The target is a polymerase beta nucleotidyltransferase domain-containing protein from Verrucomicrobiota.

Target sequence: MSVEGISELKETAVAYQAAVQFPALNDPRYPVHRVARSLDPYLRVIVERFQPERIILFGSYAYGQPDEHSDFDLLIIRRNIISEKASNMEIAGAFWDVPGQRPSFTILSKTPERIADRLAVKSPFYEEILGKGLEVYVAS

Starting nanobody, numbered sequentially along the chain: EVQLVESGGGLVQAGGSLRLFCAASGFTSDSWLSAWLRQAPGKRREWVALIFRDGKTYYADSVKDRFTISRDNAKNTVSLQMNSLKPEDTAIYFCARSDRGSPLLWGQGTQVTVSS

This is the structural model for those sequences.
Amino acid sequence: MSVEGISELKETAVAYQAAVQFPALNDPRYPVHRVARSLDPYLRVIVERFQPERIILFGSYAYGQPDEHSDFDLLIIRRNIISEKASNMEIAGAFWDVPGQRPSFTILSKTPERIADRLAVKSPFYEEILGKGLEVYVAS
Amino acid sequence: EVQLVESGGGLVQAGGSLRLFCAASGFTSDSWLSAWLRQAPGKRREWVALIFRDGKTYYADSVKDRFTISRDNAKNTVSLQMNSLKPEDTAIYFCARSDRGSPLLWGQGTQVTVSS
Repeated sequence: MSVEGISELKETAVAYQAAVQFPALNDPRYPVHRVARSLDPYLRVIVERFQPERIILFGSYAYGQPDEHSDFDLLIIRRNIISEKASNMEIAGAFWDVPGQRPSFTILSKTPERIADRLAVKSPFYEEILGKGLEVYVAS
Repeated sequence: EVQLVESGGGLVQAGGSLRLFCAASGFTSDSWLSAWLRQAPGKRREWVALIFRDGKTYYADSVKDRFTISRDNAKNTVSLQMNSLKPEDTAIYFCARSDRGSPLLWGQGTQVTVSS
């Protein structure tokens, strides 16, 4: 029995979780595909820290003509939040952990039930997001 | 152009069942959210059920365990099975669905009337 055999047994005892991926960002039908690498690390921080149920990209990077001043507009569907405003602030605060030049974001947090409430009042803003938005993350 | 058409509404005795269908005319292969909502006379519209592309469902507390939303991707339909119906379920029921490239789509509604 070799020393390498003992080392291999120790490595198999440590499970390594694969990094989350965002294949929807690479769909050429959506403007975001041209800047996917700029958004990817921020989506990763959101998913790893806050474990949302879904993330929807809306606005110019989903269905418009973005420019260098455009925000990445994200609807974050989460449960068990104290408030939508507090959730928005904590998510935006986590972006400081991503190295490099930070793009501009708009963050909207909602529970599934609060999304349904926006549908009930036929909010034009949410009808556009929920109709045209790009589902960039869904929890397993 | 995509249009939604609801069907399956009607008059039913309390305790009975109905199944509503929402069919899309046209292609909606990128729909990721479908919903049923309802509006009773003189009341605000309220949501009933949601279903996402991955099959995750949510229900309003008033219909939980009595109603089931389902999606048939092959037929491009969304359905609502309504069991143990009560007079307070009387309403016009609307289907809403996402479709890429458009704001959320709505049907014209189907009447459900539950008699005591």

Everything said here about structures and binding comes from computation rather than measurement.

The first round makes the replacement G101→T in the binder's CDR3, where the glycine only grazes target G131 and K132. Predicted binding is better than that of the starting design, and T101 is carried forward. The threonine itself remains peripheral, but binder S98 now rests against target G131, and binder R100 and W32 form hydrogen bonds to the backbone of target G131 and G133, respectively. Packing of binder R100 on target R29 and of binder P103 on target K132 is lost. The β-branched residue may help by restricting the loop to a suitable shape.

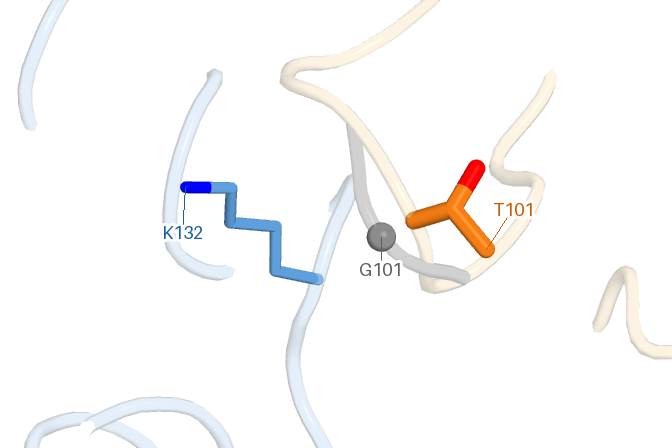
G101→T beside target K132, with the old side chain in gray, the new one in orange and target residues in blue. Only one of the repeated predictions is pictured each time, with dashes for its possible hydrogen bonds; some don't hold up in repeat predictions, and the text doesn't count them.

The next round tests D99→H, at a CDR3 aspartate that lightly brushes target G131. The computed verdict is neutral, and D99 stays. The histidine only skims target G131 and K132, while binder R100 loses its hydrogen bonds to the target and binder P103 gains contact with target E127. These shifts may offset each other.

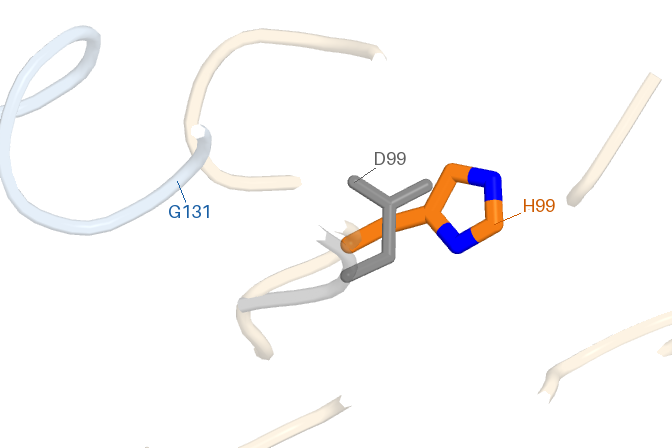
D99→H beside target G131.

G55→D alters a CDR2 glycine that has no consistent contact with the target. The variant is predicted to bind about as tightly as the best design so far and is not kept. The aspartate finds no partner either, which probably explains why the added charge matters little.

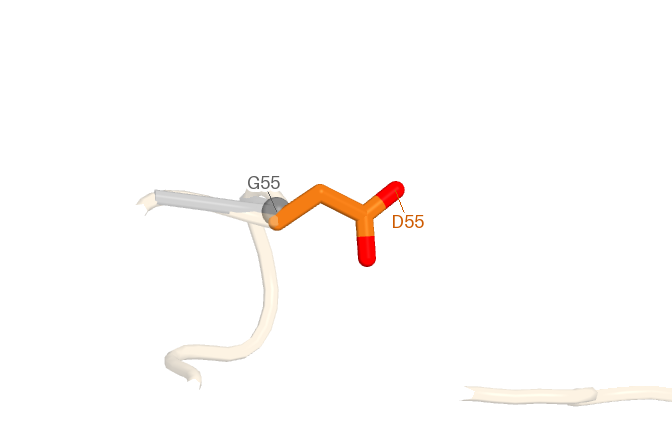
G55→D, with no target residue near enough to be drawn.

L33→K replaces a CDR1 leucine that lies against target L130. The predicted result is a large setback, and L33 stays. The variant cannot be placed reliably on the target, so its contacts are unknown. A likely cause is the cost of burying a charged amine against a hydrophobic side chain.

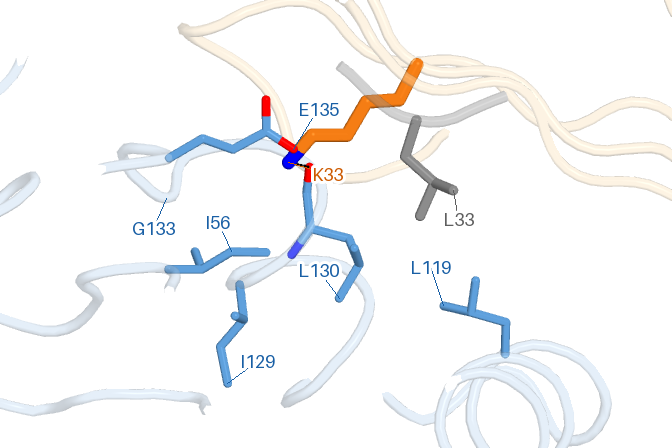
L33→K with target I56, L119, I129, L130, G133 and E135.

S102→K changes a CDR3 serine at the fringe of target G131 and K132. In the model it appears to leave binding unaffected, and it is not adopted. The lysine is just as marginal, suggesting that it stays largely in solvent. Nearby, binder R100 trades its hydrogen bond with target Y30 for packing against target R29.

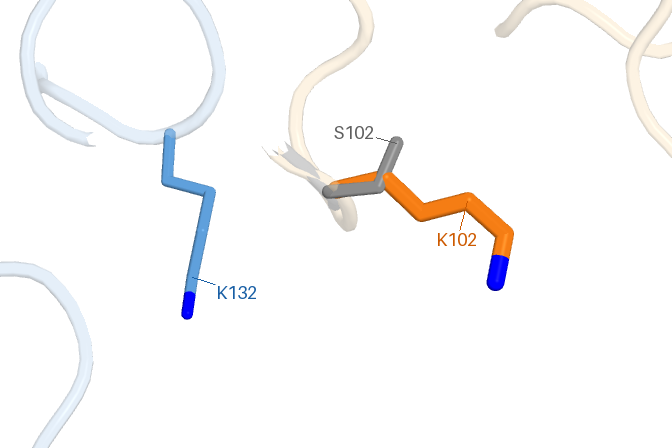
S102→K beside target K132.

S102→R follows, at the same lightly contacting serine. Judged against the best design so far, it confers no change in predicted binding and is set aside. The arginine also only grazes target G131 and K132, although binder W32 gains a hydrogen bond to the backbone of target L130. Positive charge at this position seems tolerated but unrewarded.

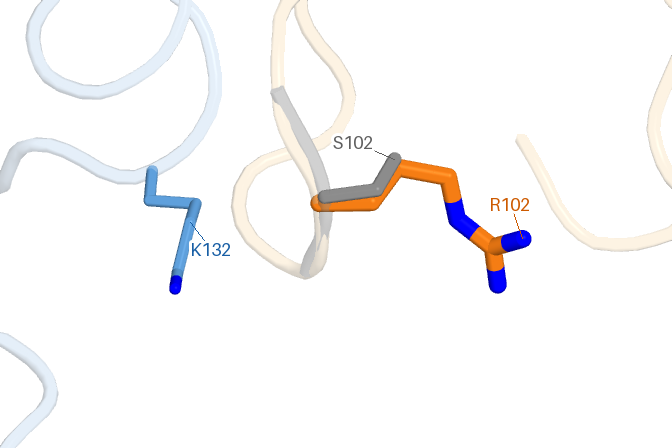
S102→R beside target K132.

D99→H/R100→P combines two CDR3 replacements. Binder D99 brushes target G131, whereas R100 lies against target Y30, G133 and L134 and forms hydrogen bonds with Y30 and the G131 backbone. Predicted binding is on par with that of the best design so far, and neither replacement is kept. Proline, which has no backbone NH, retains only slight contact, and the backbone bond to target G131 now comes from binder H99. That handover may compensate, and the arginine side chain appears dispensable in this setting.

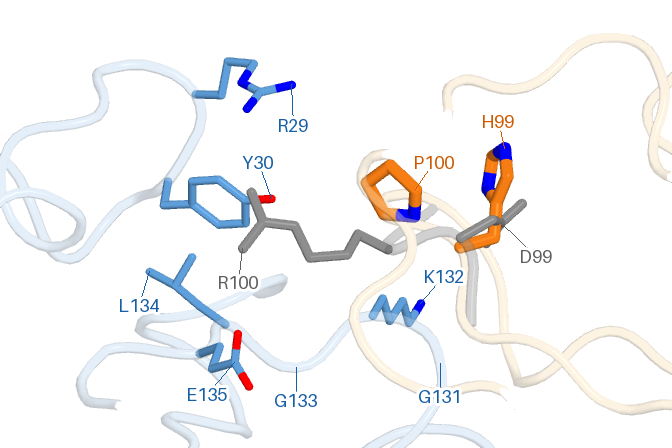
D99→H/R100→P with target R29, Y30 and G131 through E135.

The next round evaluates W32→L/S102→L. In CDR1, W32 covers target I56, L130 and E135 and donates a hydrogen bond to the G133 backbone, while S102 is peripheral. The computed verdict is a gain, and both leucines join T101 in the best design so far.

Binder L32 keeps the contacts with target L130 and E135 but gives up I56 and the hydrogen bond. Binder L102 still only skims target G131 and K132. Elsewhere, binder P103 settles against target E127 and K132, binder R100 exchanges its hydrogen bonds for packing on target R29, and binder L37 loses target L119. A smaller residue at position 32 may let the loops seat better, but the contacts do not clearly explain the gain, and neither replacement is tested alone.

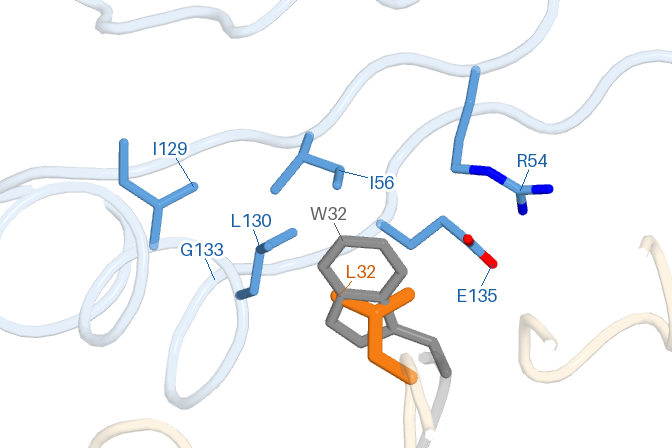
W32→L with target R54, I56, I129, L130, G133 and E135.

L32→R/F52→W changes the leucine on target L130 and E135, together with a CDR2 phenylalanine resting on target R54 and I77. The variant is predicted to be a looser binder than the best design so far and is discarded. Binder R32 swaps packing for hydrogen bonds to the backbone of target L130, G131 and G133. Binder W52 keeps the phenylalanine's partners and adds target I56, while binder S98 loses target G131. The new bonds may not repay the cost of desolvating an arginine, though the larger ring could also be responsible.

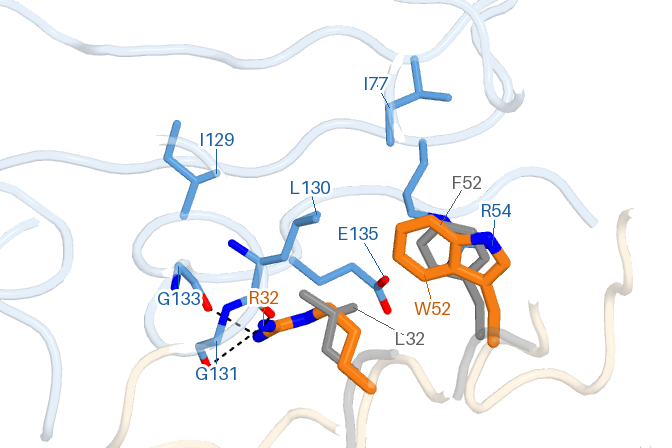
L32→R/F52→W with target R54, I77, I129, L130, G131, G133 and E135.

Y58→N/L104→H alters both CDR2 and CDR3. Binder Y58 forms a hydrogen bond with target E53 and lies against P112. Binder L104 contacts target L119 and E127, with a main-chain hydrogen bond to the latter. The prediction is a large setback, and both original residues stay. No dependable binding arrangement emerges. Asparagine probably lacks the tyrosine's reach, and histidine is more polar than leucine, but their effects cannot be separated.

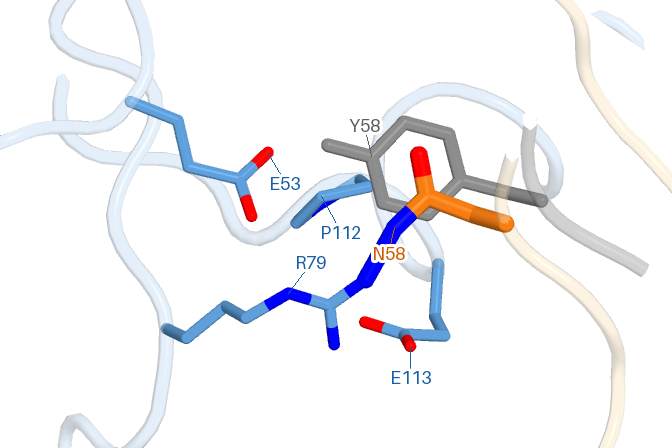
Y58→N with target E53, R79, P112 and E113.

D99→N removes the charge from the CDR3 aspartate that grazes target G131. The modelled replacement appears to leave binding unchanged and is not retained. The asparagine remains peripheral, and binder R100 regains its backbone bond with target G131. As with histidine, the result suggests that the negative charge here contributes little.

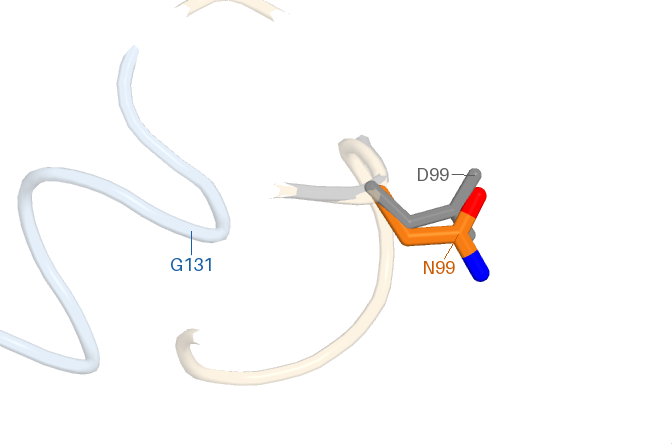
D99→N beside target G131.

D54→R/S98→I replaces a CDR2 aspartate that forms a salt bridge with target R54 and contacts V138, and a CDR3 serine that sits against target G131. Judged against the best design so far, the pair greatly diminishes predicted binding and is dropped. The model yields no trustworthy complex. Arginine would face a like charge on target R54, and isoleucine may be too bulky beside G131. Either or both could account for the loss.

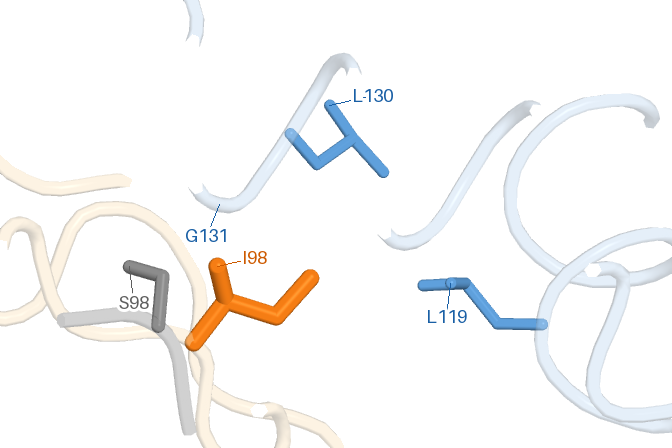
S98→I with target L119, L130 and G131.

L104→M changes the CDR3 leucine that meets target L119 and E127. Predicted binding matches that of the best design so far, so L104 stays. Methionine preserves those contacts, including the backbone bond, and also reaches target L130 and G131. Binder L37 regains target L119, while binder L32 loses target L130. A flexible nonpolar side chain seems to redistribute the packing without net benefit.

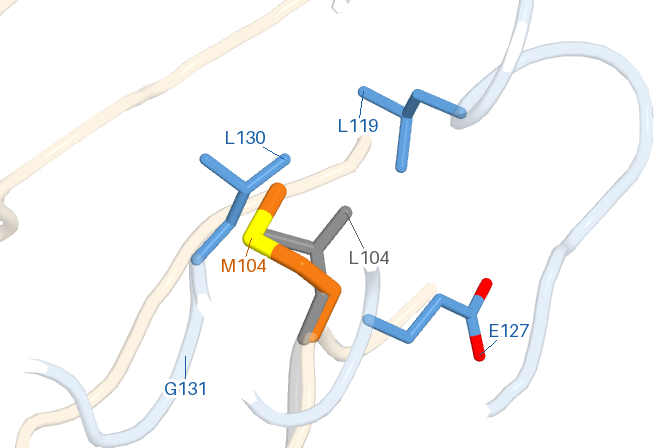
L104→M with target L119, E127, L130 and G131.

L33→M revisits the CDR1 leucine lying against target L130. The computed verdict is neutral, and the leucine is kept. Methionine makes the same contact, although binder P103 loses its packing with target E127. Set beside the lysine result, this suggests that position 33 needs hydrophobic character more than an exact shape.

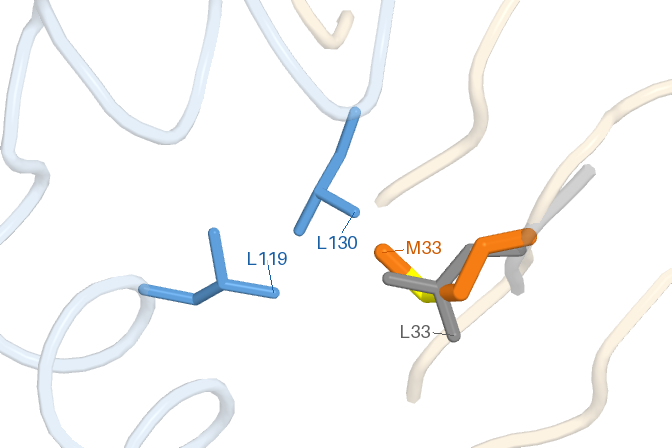
L33→M with target L119 and L130.

F52→Q/Y58→R replaces two CDR2 aromatics, the first resting on target R54 and I77 and the second engaging target E53 and P112. The variant is predicted to bind far more loosely than the best design so far and is not kept. Its position on the target is too uncertain to assign contacts. Although arginine could in principle pair with target E53, losing one or both rings probably removes important packing.

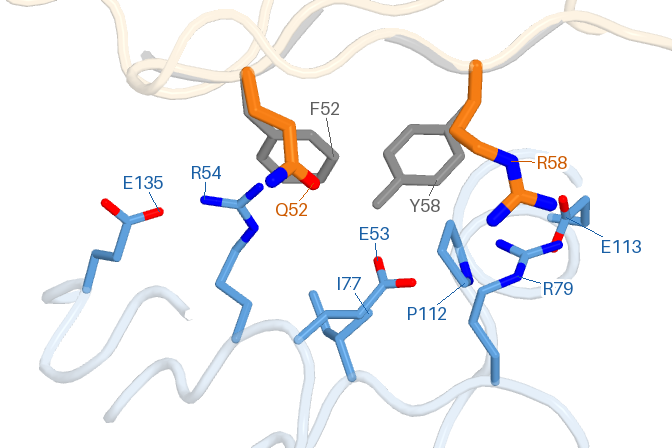
F52→Q/Y58→R laid onto the earlier design's pose, with target E53, R54, I77, R79, P112, E113 and E135.

The best design overall carries W32→L/G101→T/S102→L. It is predicted to bind far better than the starting nanobody, with a confidently modelled interface.

Final sequence: EVQLVESGGGLVQAGGSLRLFCAASGFTSDSLLSAWLRQAPGKRREWVALIFRDGKTYYADSVKDRFTISRDNAKNTVSLQMNSLKPEDTAIYFCARSDRTLPLLWGQGTQVTVSS

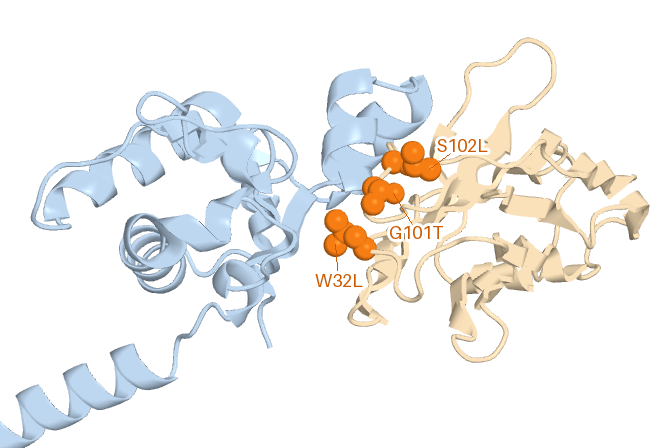
The whole final complex, with the target in pale blue, the binder in pale orange and the side chains that differ from the start as orange spheres.

For this target, the predictions favor nonpolar side chains against the helical residues L119 and L130. Leucine or methionine suits binder positions 33 and 104, and leucine at 32 belongs to the best combination. The binder's framework also carries this part of the interface, although it is never varied: L37, W47 and W106 lie against the target's helical surface, with hydrogen bonds from W47 to target D117, W106 to target E127 and R45 to the target A120 backbone.

Along the target's strands, the favored design keeps aromatics at binder positions 52 and 58, an acid at 54 facing target R54, and a base at 53 facing target E135. In CDR3, it keeps a small serine at 98 and prefers threonine to glycine at 101, while binder positions 55, 99 and 102 tolerate the replacements tried. The clearest thing to avoid is lysine at binder position 33. On the evidence of paired replacements only, the predictions also argue against arginine at 32 or 54, tryptophan at 52, bulk at 98, histidine at 104 and removal of the CDR2 aromatic rings.